Nanobody design against a Cognatishimia universal stress protein

The site on this universal stress protein from Cognatishimia mixes aromatic, aliphatic and acidic side chains across helices and loops. A binder has to cover the nonpolar parts without stranding a charge or hydrogen-bonding group away from water. All structures and binding effects described here were computed rather than measured, and may be mistaken.

Target sequence: MYAHILMPVSLDEGADLAPKLAVARQLAGEDARVTLLHVMGNIPEYASSYLPHGYQDETRAQIESALTEIGGSLSNVEGVVLNGKPVQVIPDFARSKDVDCVILSVSPESRRELKSVETIAQLLRQLNCAVHILR

Starting nanobody (VHH): QVQLVETGGGLVQPGGSLRLSCTASGFIFKVYDMTWYRQAPGKQRELVAVIFPLRNITNYTDSVRGRFTISRDNTKNMVYLQMNSLKPEDTAVYYCNVDDYDSWGQGTQVTVSS

Backbone model:
């Protein structure tokens, strides 16, 4: 079906990731790639001056490993962490990596930016590929 | 849903000790900064301690440095605050938090009084 599925995730979606992974499995072609993408925001104020050089790269690697582990039931999954804002990072990633399907969630009760109707609407205007939205 | 439950507060005499616990669920615990904050009546909530997910790097507000120790157990999804040499000014409701998340639990009351 699709060759490269992008699944942006908030790290507070632990138990809720299973439905998204099931959808990814159903939409994936035989050799499809599935990318679990976490977009990291700004460094919290309490951390900015205390951390050693290279700490952020190590943190990114740990998160990427955790995402890959969570998606490990898929045969061709990769966890990726990028810094920035979801409305910029997600379309840029989809374009540069030839993503042909993005799986998004919306939740009216969530305060996470990625699940907000406003963010989803902005992403829909910018994405040039198929979009699957779970409610 | 992120859920954070604080326990271990109580009434203690000056110079005493308490150990606070925070049970965390609903997120990938091992990759997040965990923090303790406190709020005395009529005051703003203030950072007490932070523990980062890698290398057990920690930091403390000056007023508790050397007296309080933050630690974490990634296998049990718990964070702890060992509070020694308690002073009346440590009296507050203590909250744990994750990565500056903007939702707070009930907290646990610590009262240091003669």
């Amino acid at each position: 079906m699709y060759a490269h599925i992008l699944m942006p995730v908030s790290l507070d979606e632990g138990a809720d990731l299973a439905p998204k992974l099931a959808v990814a499995r159903q939409l994936a072609g035989e050799d499809a790639r599935v990318t679990l993408l976490h977009v990291m925001g700004n460094i919290p104020e309490y951390a900015s001056s205390y951390l050693p050089h290279g700490y952020q790269d190590e943190t990114r690697a740990q998160i990427e490993s955790a995402l890959t582990e969570i998606g490990g039931s898929l045969s061709n999954v990769e966890g990726v962490v990028l810094n920035g804002k979801p409305v910029q990072v997600i379309p840029d990633f989809a374009r540069s990596k030839d993503v042909d399907c993005v799986i998004l969630s919306v939740s009216p009760e969530s305060r996470r930016e990625l699940k907000s109707v406003e963010t989803i609407a902005q992403l829909l205007r910018q994405l040039n590929c198929a979009v699957h939205i779970l409610r | 849903q992120v859920q954070l439950v604080e326990t271990g507060g109580g009434l203690v005499q000056p110079g005493g000790s308490l150990r606070l616990s925070c049970t965390a669920s609903g997120f990938i615990f091992k990759v997040y900064d965990m923090t303790w904050y406190r709020q005395a009546p009529g005051k703003q909530r203030e950072l007490v301690a932070v523990i980062f997910p890698l290398r057990n790097i920690t930091n403390y507000t000056d007023s508790v440095r050397g007296r309080f120790t933050i630690s974490r157990d990634n296998t049990k999804n718990m964070v702890y605050l060992q509070m020694n040499s308690l002073k009346p000014e440590d009296t507050a409701v203590y909250y744990c938090n994750v990565d500056d998340y903007d939702s707070w639990g009930q907290g646990t009351q610590v009262t240091v009084s003669s």

Numbering runs sequentially along each chain and follows no antibody scheme. Every mutation was made in the binder, on the current lead. The first lead was the starting design, for which no reliable binding mode was found.

For T35F+L54G, the computed result was weaker binding than the starting design. The pair put an aromatic ring in CDR1 and removed a side chain from CDR2. Neither design docked convincingly, so no contact explained the loss, and the pair was dropped.

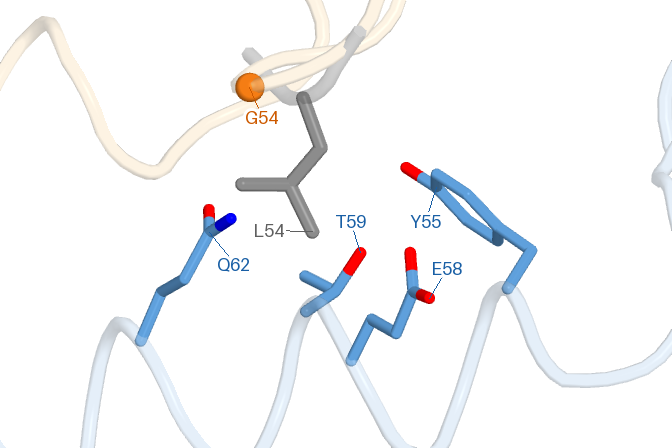
L54G near target Tyr55, Glu58, Thr59 and Gln62, with the old side chain gray, the new one orange and target residues blue. Here and below, any dashes link polar atoms that lie close in one sampled model; the text goes by what most predictions agree on, which may be fewer bonds.

The R55L variant was predicted to keep about the same affinity. Exchanging a positive charge for a hydrophobic group in CDR2 left the binding mode unresolved, and Arg55 stayed in the lead.

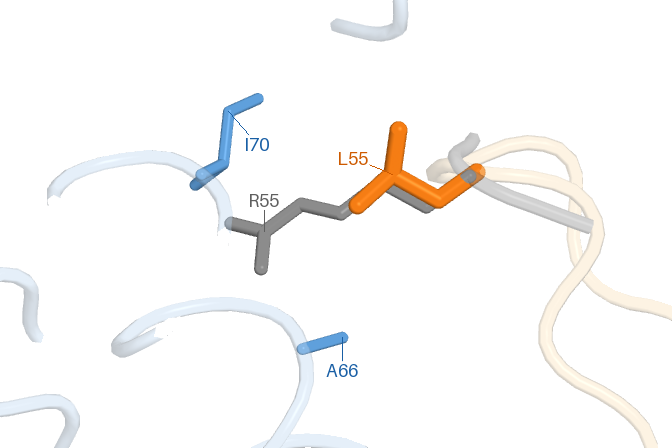
R55L near target Ala66 and Ile70, with the old binder laid onto the new pose.

The expected effect of T35Q was that binding became neither stronger nor weaker. The longer polar side chain in CDR1 brought no dependable pose, so Thr35 was retained.

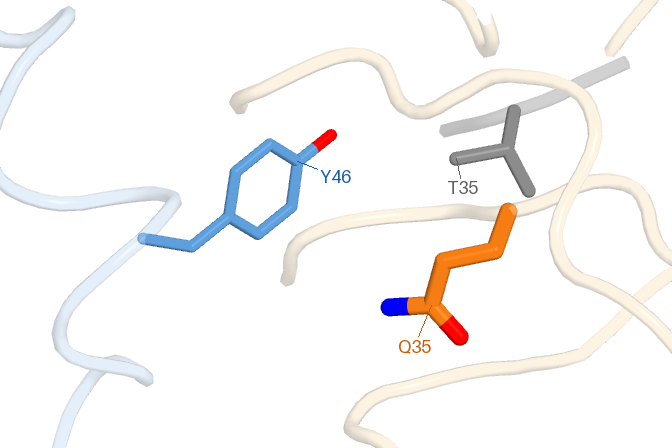
T35Q beside target Tyr46.

V50L+P53W was predicted to bind more loosely than the current lead. Both mutations added bulk to CDR2, but with no trustworthy pose before or after, the cause was unclear. Neither was kept.

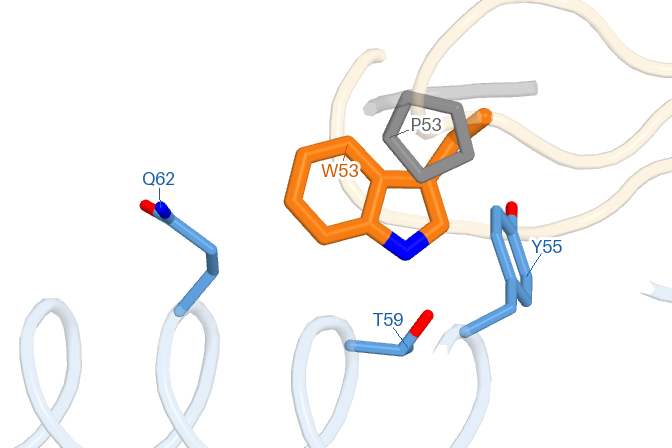
P53W near target Tyr55, Thr59 and Gln62.

For Y32R+L54V, the computed result was tighter binding. A well-defined pose appeared, in which binder Arg32 in CDR1 formed a salt bridge with target Asp12, packed against target Leu11 and hydrogen-bonded to its backbone. Binder Val54 in CDR2 lay against target Tyr55, Glu58 and Thr59, with a backbone hydrogen bond to Tyr55. Charge pairing at the loop and compact packing on the helix could both have helped, and the pair became the current lead.

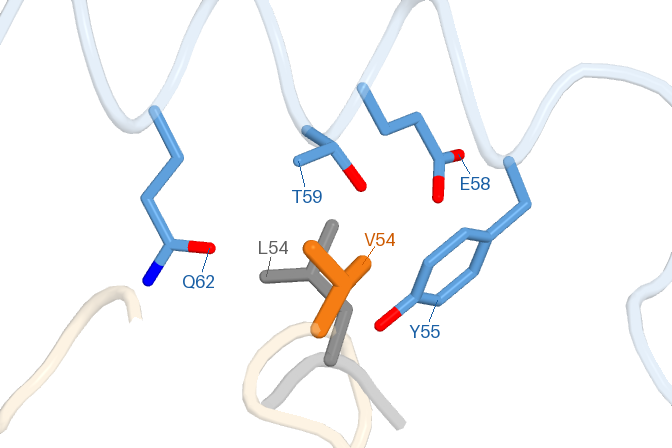
L54V near target Tyr55, Glu58, Thr59 and Gln62.

The I57M variant was expected to hold its affinity. In CDR2, Ile57 had rested on target Pro52 and Tyr55, whereas Met57 reached Tyr50 and Pro52. Binder Phe52 also picked up target Tyr50. This looked like an even trade of hydrophobic contacts, and the lead kept Ile57.

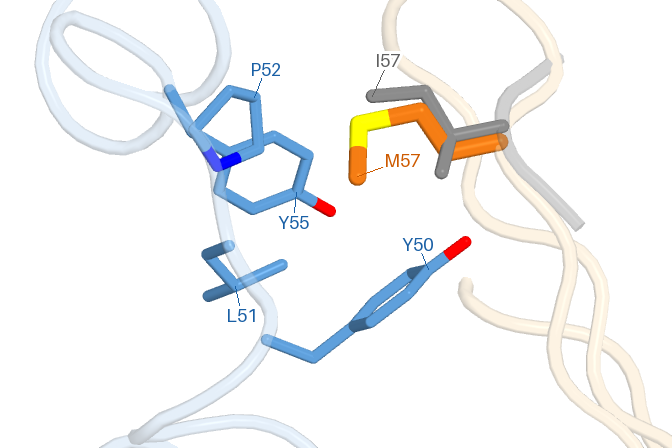
I57M among target Tyr50, Leu51, Pro52 and Tyr55.

The predicted effect of K30R+D99E was stronger binding. Like the lysine before it, Arg30 in CDR1 packed on target Ala66 and paired with Glu69. In CDR3, Asp99 had only grazed target Tyr46 and Glu99 made no lasting contact, while binder Phe52 lost target Leu51. These contacts did not account for the gain. Both mutations were carried forward.

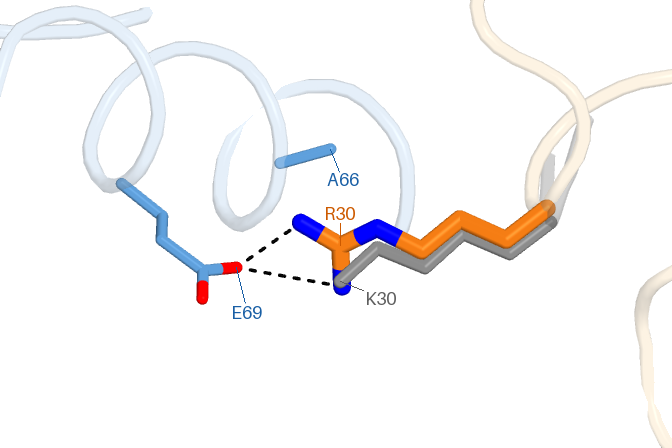
K30R beside target Ala66 and Glu69.

F27K+V54Q was expected to bind far more loosely than the current lead. Binder Phe27 in CDR1 had packed on target Asp12, and binder Val54 on target Tyr55, Glu58 and Thr59. With polar replacements at both positions, no reliable pose remained. Lost nonpolar packing was a plausible cause, though either mutation could have been responsible, and both were discarded.

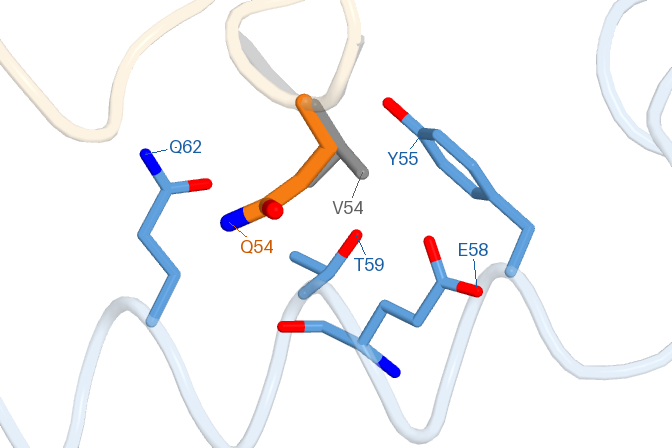
V54Q near target Tyr55, Glu58, Thr59 and Gln62, with the variant laid onto the earlier design's pose.

For V31F, the computed result was much weaker binding. Val31 in CDR1 had nestled among target Leu11, Gln62 and Ile63, and with phenylalanine the binder no longer docked convincingly. The ring was probably too large for the space between loop and helix. Val31 stayed.

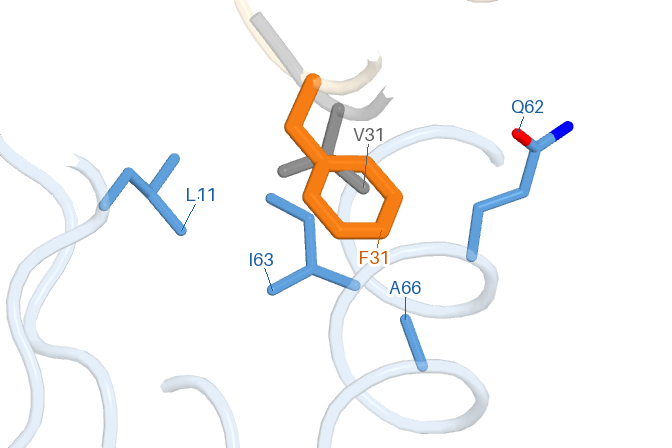
V31F among target Leu11, Gln62, Ile63 and Ala66.

The P53L variant was predicted to gain affinity. Pro53 in CDR2 had only brushed target Gln62, while Leu53 packed against both Thr59 and Gln62. Binder Asp100 also reached target Tyr46, and binder Val31 gave up target Gln62. Leucine seemed to cover helix surface that proline was too short to reach, and this variant became the current lead.

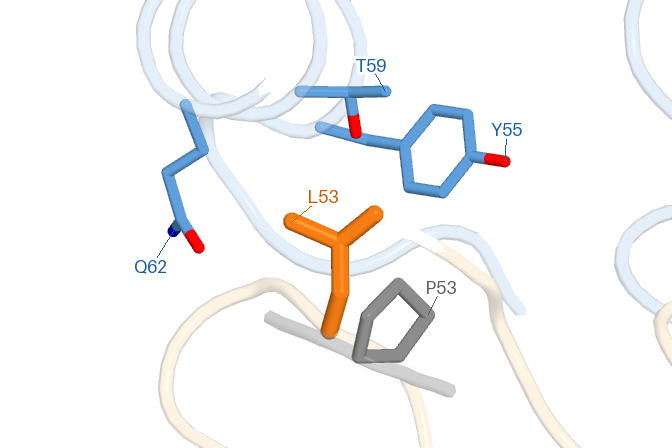
P53L near target Tyr55, Thr59 and Gln62.

The modelled effect of V54W+N59I was much weaker binding. Trp54 kept valine's contacts with target Tyr55 and Glu58, adding packing on Pro52 and a hydrogen bond to Glu58. In the same CDR2 region, Ile59 touched target Tyr50 as Asn59 had. Elsewhere, binder Asp33 lost its hydrogen bond to target Tyr55, binder Leu47 left target Tyr46, and binder Phe52 traded target Pro52 for Leu51. The local gains apparently came with a poorer overall fit, and the pair was dropped.

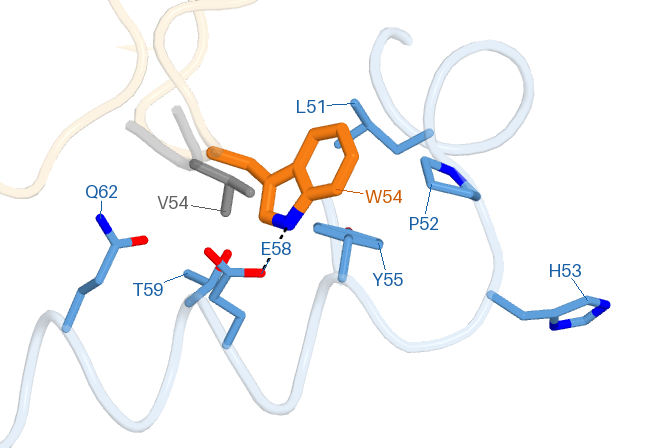
V54W near target Pro52, Tyr55, Glu58 and Thr59.

F27T was predicted to bind far more loosely than the current lead. The packing of binder Phe27 on target Asp12 disappeared along with any dependable pose. Together with the earlier variant carrying lysine here, this suggested that the ring mattered, either as a contact or as a support for CDR1. Phe27 was retained.

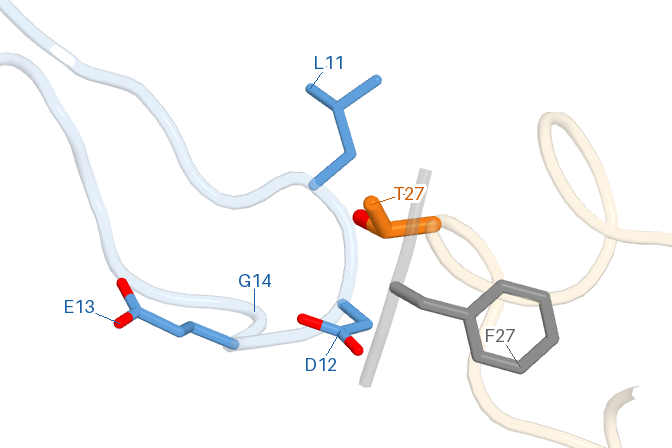
F27T beside target Leu11, Asp12, Glu13 and Gly14.

For I28V+T35L, the computed result was essentially unaltered binding. In CDR1, Val28 preserved isoleucine's packing on target Leu11 and Ile70 and its backbone-to-backbone hydrogen bond with Leu11, which needs no particular side chain. Leu35 met target Tyr46 as threonine had, and binder Val54 added target Pro52. The conserved contacts fitted the even result, and the lead was unchanged.

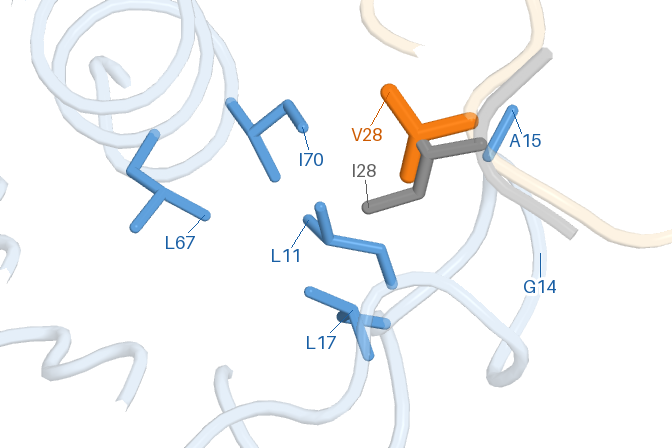
I28V near target Leu11, Gly14, Leu67 and Ile70.

The R32S+V54L variant was predicted to lose a great deal of affinity. No reliable pose survived. Serine could not reproduce the salt bridge from binder Arg32 to target Asp12 and was probably too short for its contacts with target Leu11, while leucine altered the shape that had fitted target Tyr55 and Glu58. The two effects could not be separated, and both mutations were discarded.

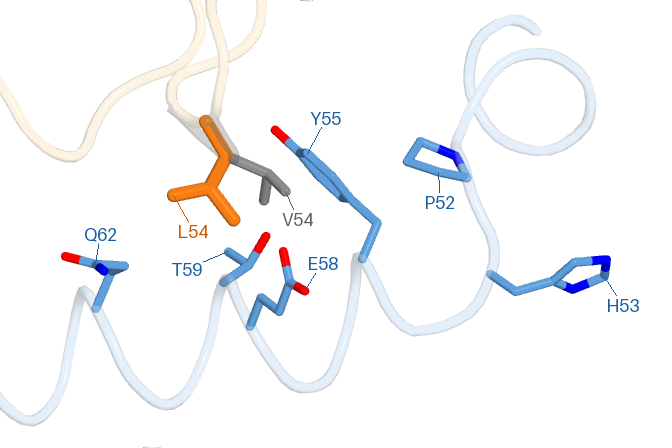
V54L near target Pro52, Tyr55, Glu58 and Thr59.

The expected effect of N59V was much weaker binding. Val59 still touched target Tyr50, and binder Phe52 gained target Leu51, but distant contacts gave way. Binder Val2 left target Asp12, binder Arg32 lost its hydrogen bond to the target Leu11 backbone, and binder Asp33 lost its bond to target Tyr46. A branched, nonpolar residue here may have shifted the whole binder, which would also fit the variant containing N59I without implicating its tryptophan. Asn59 stayed.

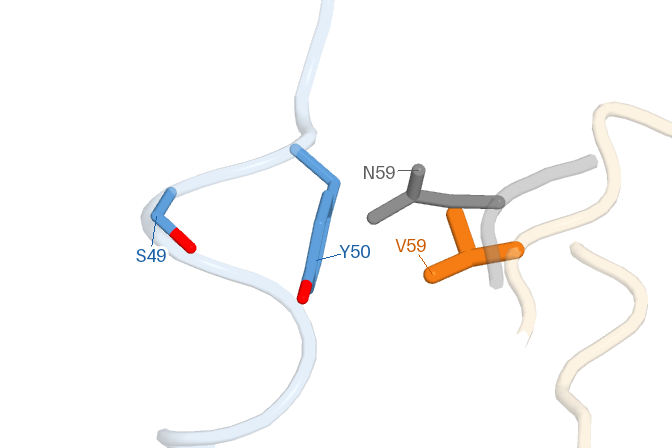
N59V beside target Ser49 and Tyr50.

Y101R was predicted to bind more tightly than the current lead. In CDR3, Tyr101 had packed against target Arg112, whereas Arg101 formed a salt bridge with target Asp12. A second positive partner for that carboxylate apparently outweighed both the lost packing and a new approach of binder Asp100 to the like-charged target Glu45. The mutation was kept.

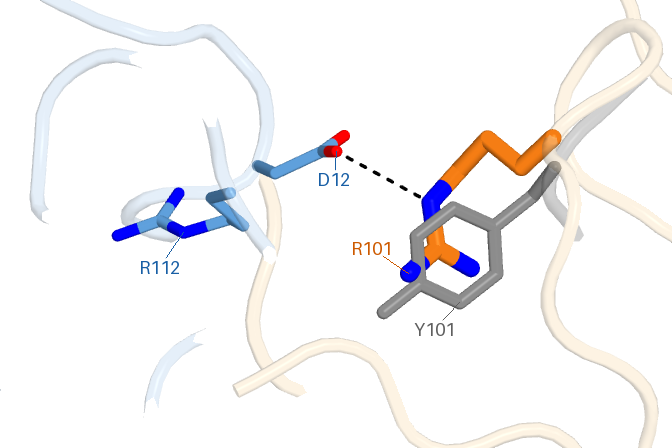
Y101R with target Asp12 and Arg112.

That variant was the best design overall. It carried K30R+Y32R+P53L+L54V+D99E+Y101R, had a confidently modelled interface, and was predicted to bind far better than the starting design.

Final sequence: QVQLVETGGGLVQPGGSLRLSCTASGFIFRVRDMTWYRQAPGKQRELVAVIFLVRNITNYTDSVRGRFTISRDNTKNMVYLQMNSLKPEDTAVYYCNVEDRDSWGQGTQVTVSS

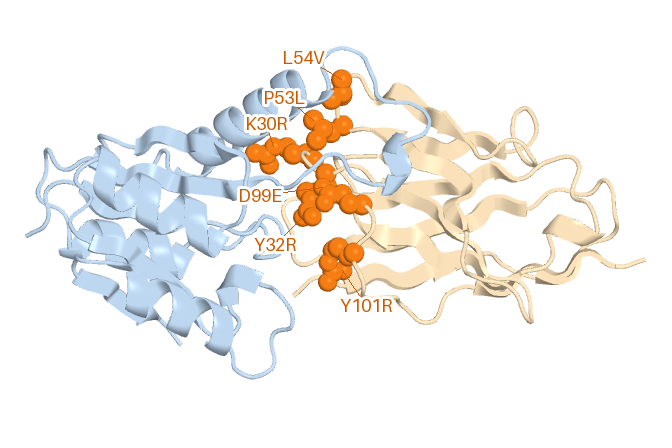
The final complex, with the target pale blue, the binder pale orange and side chains that differ from the start as orange spheres.

Taken together, the predictions favored positive charge facing the target's acids and closely fitted nonpolar groups between them. At the target's Leu11 and Asp12 loop, that meant arginine at binder positions 32 and 101, an aromatic ring at 27, a small branched residue at 31, and an aliphatic residue at 28 with its backbone free to hydrogen-bond. Binder Arg30 and Arg55 paired with target Glu69 and Glu58, although neither was shown to be essential.

Along the target helix, the models favored leucine at binder position 53 and valine at 54, with the caveat that 54 was never varied alone. Around target Tyr46, Tyr50 and Tyr55, the final model relied on packing by binder Phe52, hydrogen bonds from Asp33 and the small, polar Asn59. Binder positions 35 and 57 appeared more tolerant. The predictions argued against bulk at 31, loss of the ring at 27, and branched hydrophobic residues at 59. Binder Asp100 beside target Glu45 remained a possible repulsion that no variant addressed.